Sequence changes in a minibinder against FdhD

The target was the sulfur carrier protein FdhD from Verrucomicrobiota.

Target sequence: MHSHSPNQEILDSIRHCEVVAYSGEKHSIQPRDPVAIEEPLEIRVQGKALVVTMRTPGHDTELAAGYLWSEGIIQSPHDILEVAHCQRGSGLDNNILNVFLRQDIDLEDHQFHRFSYAASGCGLCGKSTIESIHTKFPAVQSEVRLSVRVMNGLLDTVKKCQPLFEKTGGLHAAALFTIKGELVEILEDVGRHNAVDKVIGSRVRKGHSKLEDHLLFVTSRASFEIVQKALSAQIPAIACASAPSSLAVEFAKANQQTLIGFMRSGRFNVYSRHDRLVTG

Starting binder sequence: MTREEVQAEARELRDELKAAGKPEYADLINLLGLIEQYFEENDDDDEPFLSTAAGVLERIRRRQ

All structures and mutation effects were predicted computationally, not measured.

The first mutant combined L31K and L34N in binder helix 2, where L31 lay against target E82 and F100, and L34 against target Q46, F100 and Q103. Predicted affinity was far lower, and the starting design remained the incumbent. The mutant could not be placed reliably on the target. Polar side chains probably made poor partners for the F100 ring, although the two effects were not separated.

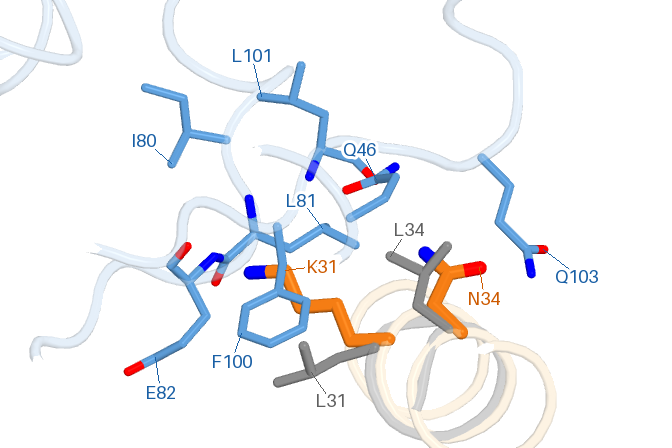
L31K and L34N overlaid on the starting pose near target Q46, E82, F100 and Q103, with old side chains gray, new ones orange and target residues blue. Dashes in these pictures mark polar contacts in a single prediction; only those that persist from model to model count as bonds in the text.

In helix 3, S51D replaced a serine hydrogen-bonded to the backbone of target Q87, and V56I enlarged a valine touching target E82. Predicted binding was improved, making this mutant the incumbent. D51 contacted target C86 and R88 and hydrogen-bonded to the Q87 and R88 backbone, while I56 reached F100 as well as E82. A carboxylate suited to backbone amides, added nonpolar contact, or both may have outweighed the lost contacts of binder Q37 with target Q103 and binder T52 with target F100.

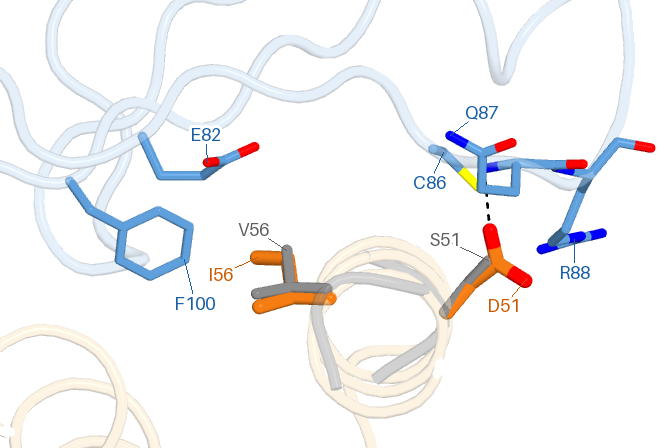
S51D and V56I with target E82, C86, Q87, R88 and F100.

Y38F removed the hydroxyl from a ring resting on target G47, and D51N neutralized the aspartate bound at target C86 to R88. The pair was computed to be unfavorable. F38 still met G47, but N51 only grazed Q87 and R88, suggesting that the loss arose mainly at position 51.

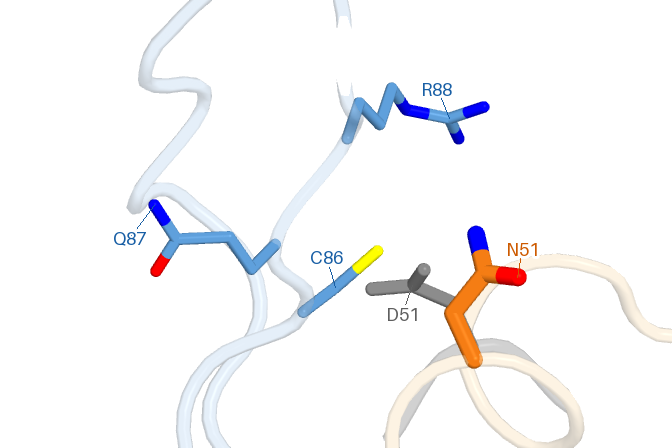
D51N beside target C86, Q87 and R88.

The next mutant carried N30E, at a residue touching target L81 and Q103, and E41Q, at one with no persistent target contact. Computed binding went up, and both mutations were kept. E30 retained the L81 contact, formed a salt bridge with target R102 and hydrogen-bonded to the Q103 backbone; binder Q37 also regained its bond to Q103. The new charge pair was the likeliest explanation, though E41Q may have contributed.

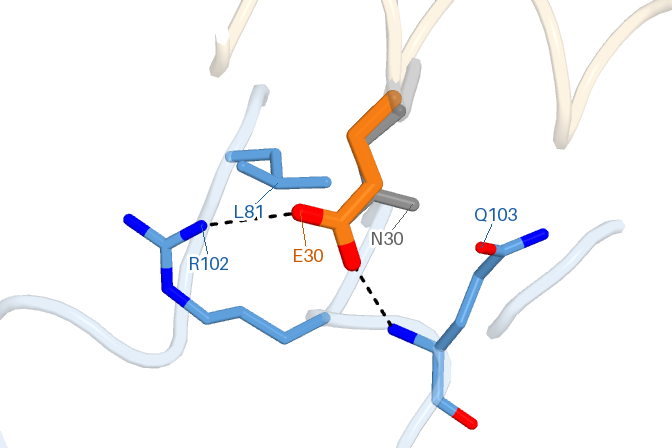
N30E with target L81, R102 and Q103.

Q7L and E9A replaced two polar residues of helix 1, neither in steady contact with the target. The result was a large predicted loss, with no dependable binding arrangement. Interface contacts did not explain it.

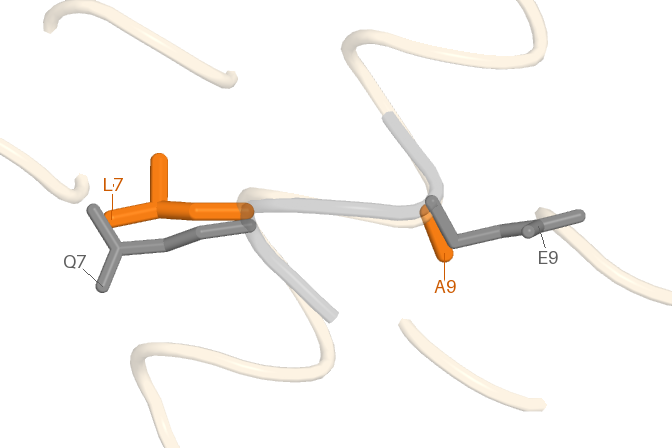
Q7L and E9A overlaid on the incumbent's pose.

E4D shortened an acidic side chain in helix 1, and R63E reversed a charge in helix 3, both at positions without a regular target partner. Predicted binding was essentially unchanged, so the incumbent stayed. The binder shifted, and its Y38 gained a hydrogen bond to target R44 and contacts with N98 and F100. These gains may have been offset as binder Q37, D46 and P48 lost interactions with target Q103, R44 and I96, respectively.

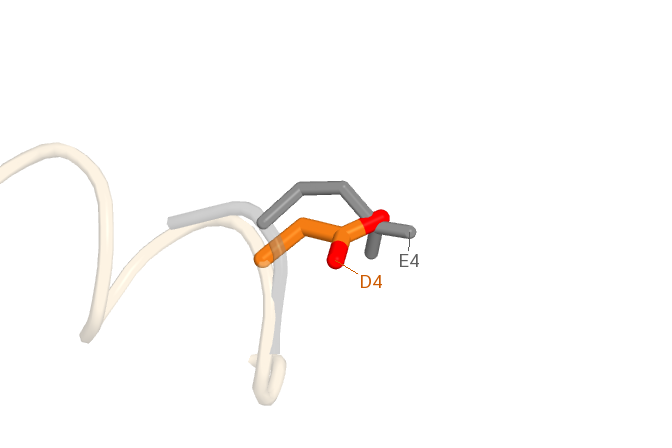
E4D in binder helix 1.

R14Y altered a helix 1 residue outside the interface, while D51S restored serine where aspartate had bonded to the backbone of target Q87 and R88. Computed binding went down sharply, and the binder's placement became uncertain. Losing the carboxylate may have mattered, but the starting design had docked with serine there, so R14Y could also have been responsible.

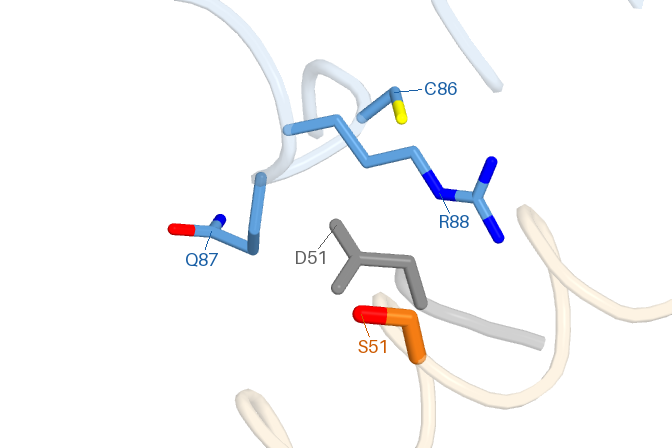
D51S superimposed on the incumbent's pose near target C86, Q87 and R88.

F49L removed a ring that met target G47 and F100, and T52H replaced a threonine that touched target A84 and hydrogen-bonded to N98. Together they were computed to be strongly unfavorable. No reliable complex emerged. Leucine may have covered less of the nonpolar surface, or histidine may have been too bulky for the threonine's site.

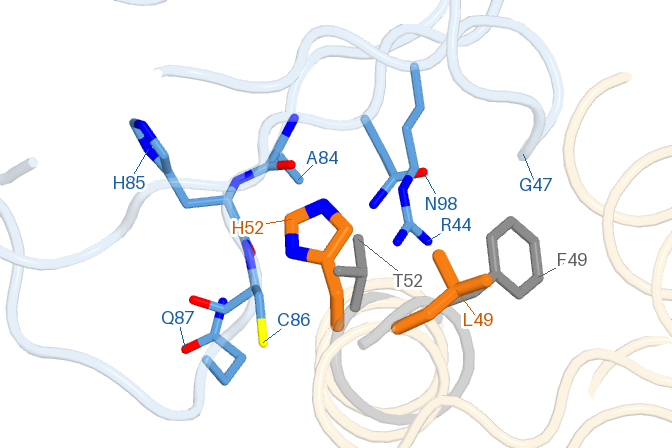
F49L and T52H overlaid on the incumbent's pose near target R44, G47, A84 and N98.

E30D shortened the glutamate paired with target R102, and D51N again removed the charge facing the target's Q87 and R88 backbone. Predicted affinity was much lower. D30 made only marginal contact with target L81 and R102, as did N51 with C86 and Q87. Position 30 therefore appeared to need reach as well as charge, though neither mutation was tested alone.

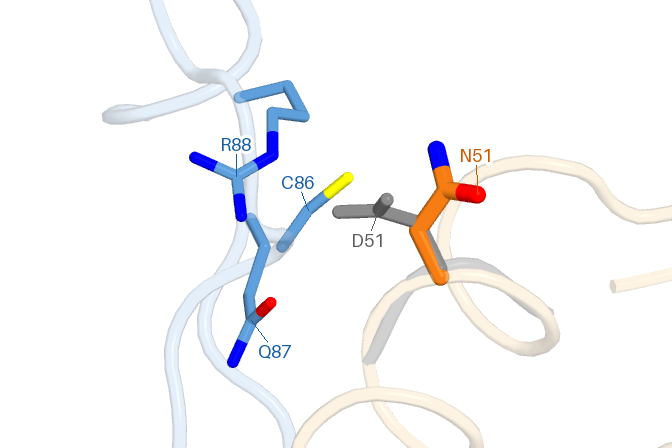
D51N with target C86, Q87 and R88.

D27R reversed the charge of a residue that touched target L81 and formed a salt bridge with R102; L31M replaced the leucine against target E82 and F100. Predicted binding was reduced. R27 lost the salt bridge and instead hydrogen-bonded to the backbone of target H78 and I80, while M31 kept F100 and exchanged E82 for L81. The new contacts apparently did not compensate for the lost charge pair or the leucine's fit.

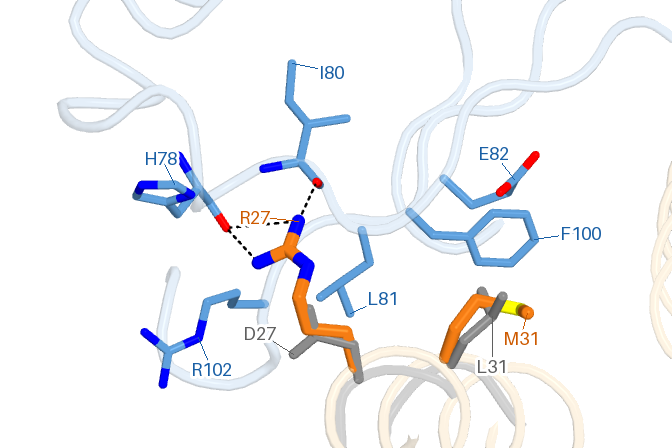
D27R and L31M among target H78, I80, L81, E82, F100 and R102.

D27R was then combined with L31Q, changing the same partners of target R102 and F100. This time the predicted loss was large, and no well-defined binding mode remained. Because this mutant differed from the previous one only at position 31, the comparison suggested that a polar amide suited the F100 surface less well than nonpolar methionine, consistent with the earlier mutant containing L31K.

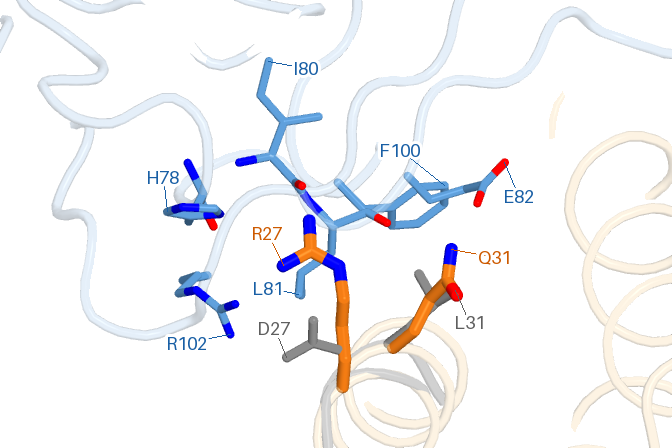
D27R and L31Q superimposed on the incumbent's pose near target L81, E82, F100 and R102.

I35M and I56M replaced two isoleucines on target F100, the latter also touching E82 and A84. Computed binding fell steeply. M35 had no lasting target contact, and M56 kept E82 and F100 but lost A84. Compact, branched side chains probably fitted here better than flexible ones of similar hydrophobicity.

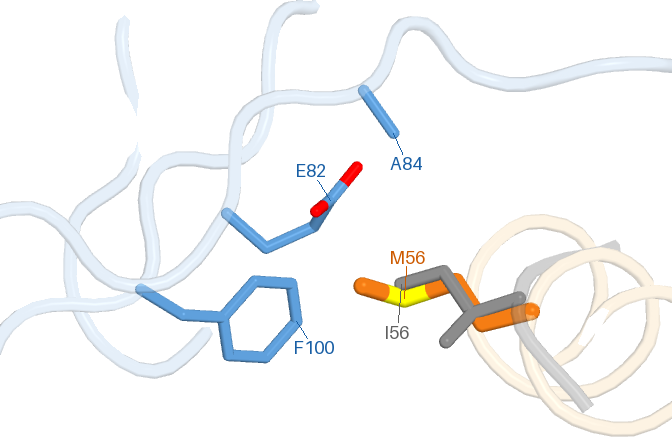
I56M with target E82, A84 and F100.

V6I enlarged a helix 1 residue off the interface, and E30M removed the carboxylate that engaged target R102 and the Q103 backbone. Predicted binding was greatly reduced, leaving the position of the binder unresolved. Methionine has the length but cannot form a salt bridge, a plausible cause, although an effect of V6I was not excluded.

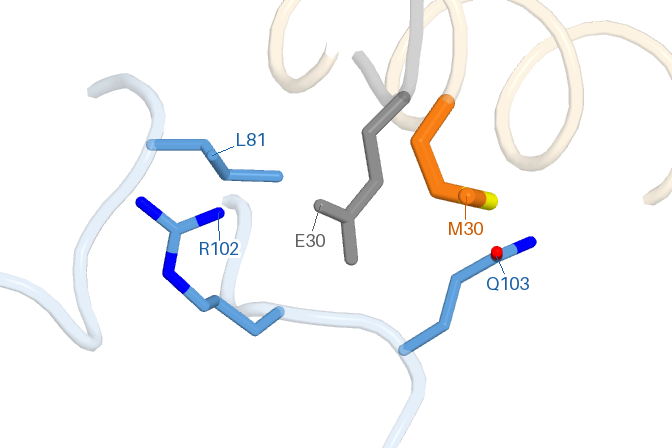
E30M overlaid on the incumbent's pose beside target L81, R102 and Q103.

D43P changed the loop between helices 2 and 3, and Q64L the binder's last residue; neither site had a steady target partner. The pair gave a predicted gain and was carried forward. Neither new residue engaged the target, while binder P48 and D51 lost packing against target C86 and Q87, respectively, so contacts did not account for the gain. Proline may have stiffened the loop.

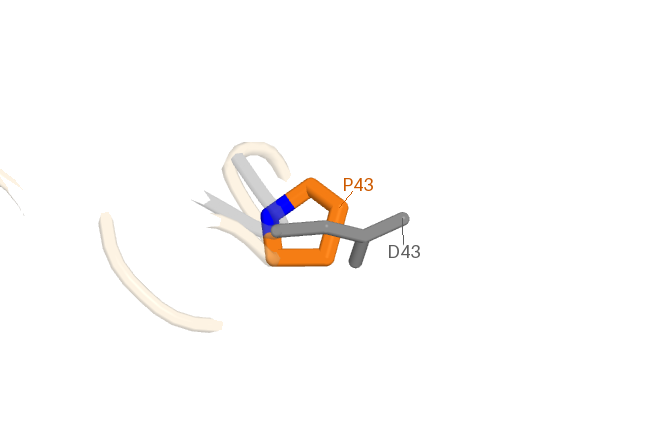
D43P in the binder loop.

E4D and Q7L, both outside the interface in helix 1, were next tried together. Predicted affinity was lower than the new incumbent's. Both residues stayed off the target. Binder P48 regained target C86, but binder I35, D51 and T52 lost contact with target F100, C86 and A84, respectively, perhaps through an indirect change in helix packing.

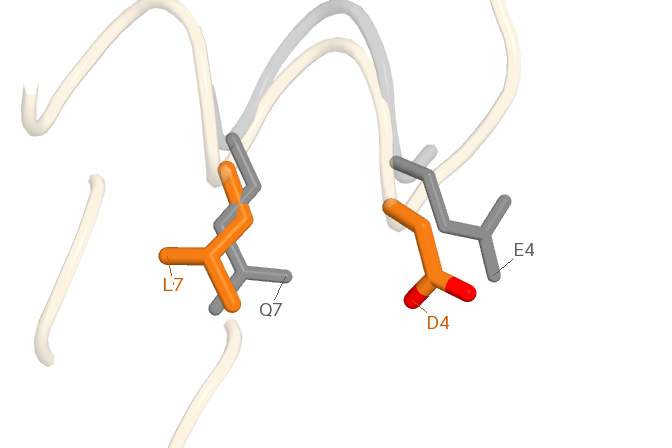
E4D and Q7L in binder helix 1.

E12R and R63E reversed two charges that had no consistent contact with the target. Computed binding stayed about level, and the mutations were not adopted. The binder moved: its E30, L31 and Y38 gained contacts with target Q103, L81 and R44, respectively, while E30 and D46 lost their salt bridges and I35 left target F100. The new residues made no steady contacts, and the other changes may have cancelled out.

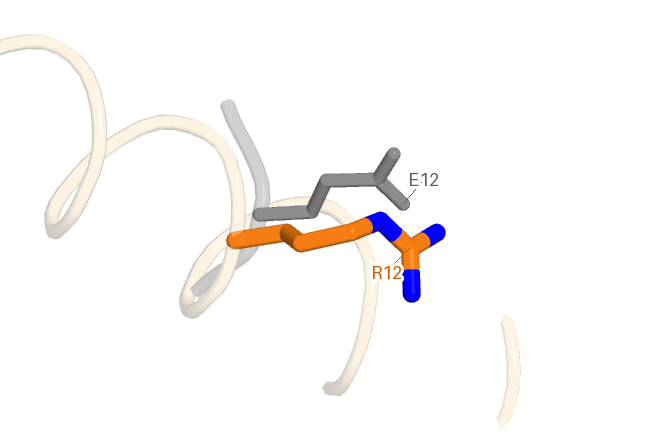
E12R in binder helix 1.

The best design carried N30E, E41Q, D43P, S51D, V56I and Q64L. Its interface was modelled with confidence, and its predicted affinity was far higher than that of the starting design.

Final binder sequence: MTREEVQAEARELRDELKAAGKPEYADLIELLGLIEQYFEQNPDDDEPFLDTAAGILERIRRRL

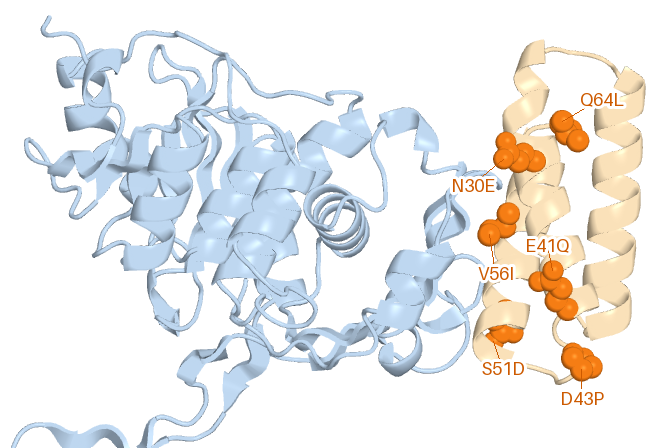
The final complex, with the target pale blue, the binder pale orange and side chains that differ from the start as orange spheres.

Overall, the predictions favored a nonpolar cluster around target F100, built from binder L31, L34, I35, F49 and I56. Acidic binder residues bordered it: D27 and the longer E30 paired with target R102, and D51 lay against target C86 and R88. A small polar residue, binder T52, hydrogen-bonded to target N98. Binder D46, E58 and R59 added salt bridges to target R44, R88 and E82, respectively, but were never varied.

The predictions disfavored mutants that put polar residues or methionine into the cluster, histidine at position 52, arginine at 27, aspartate or methionine at 30, or a neutral residue at 51. Both mutants containing Q7L also lost predicted affinity, so positions outside the interface could not be assumed harmless. Because mutations came in pairs, most of these single-position preferences remained inferences.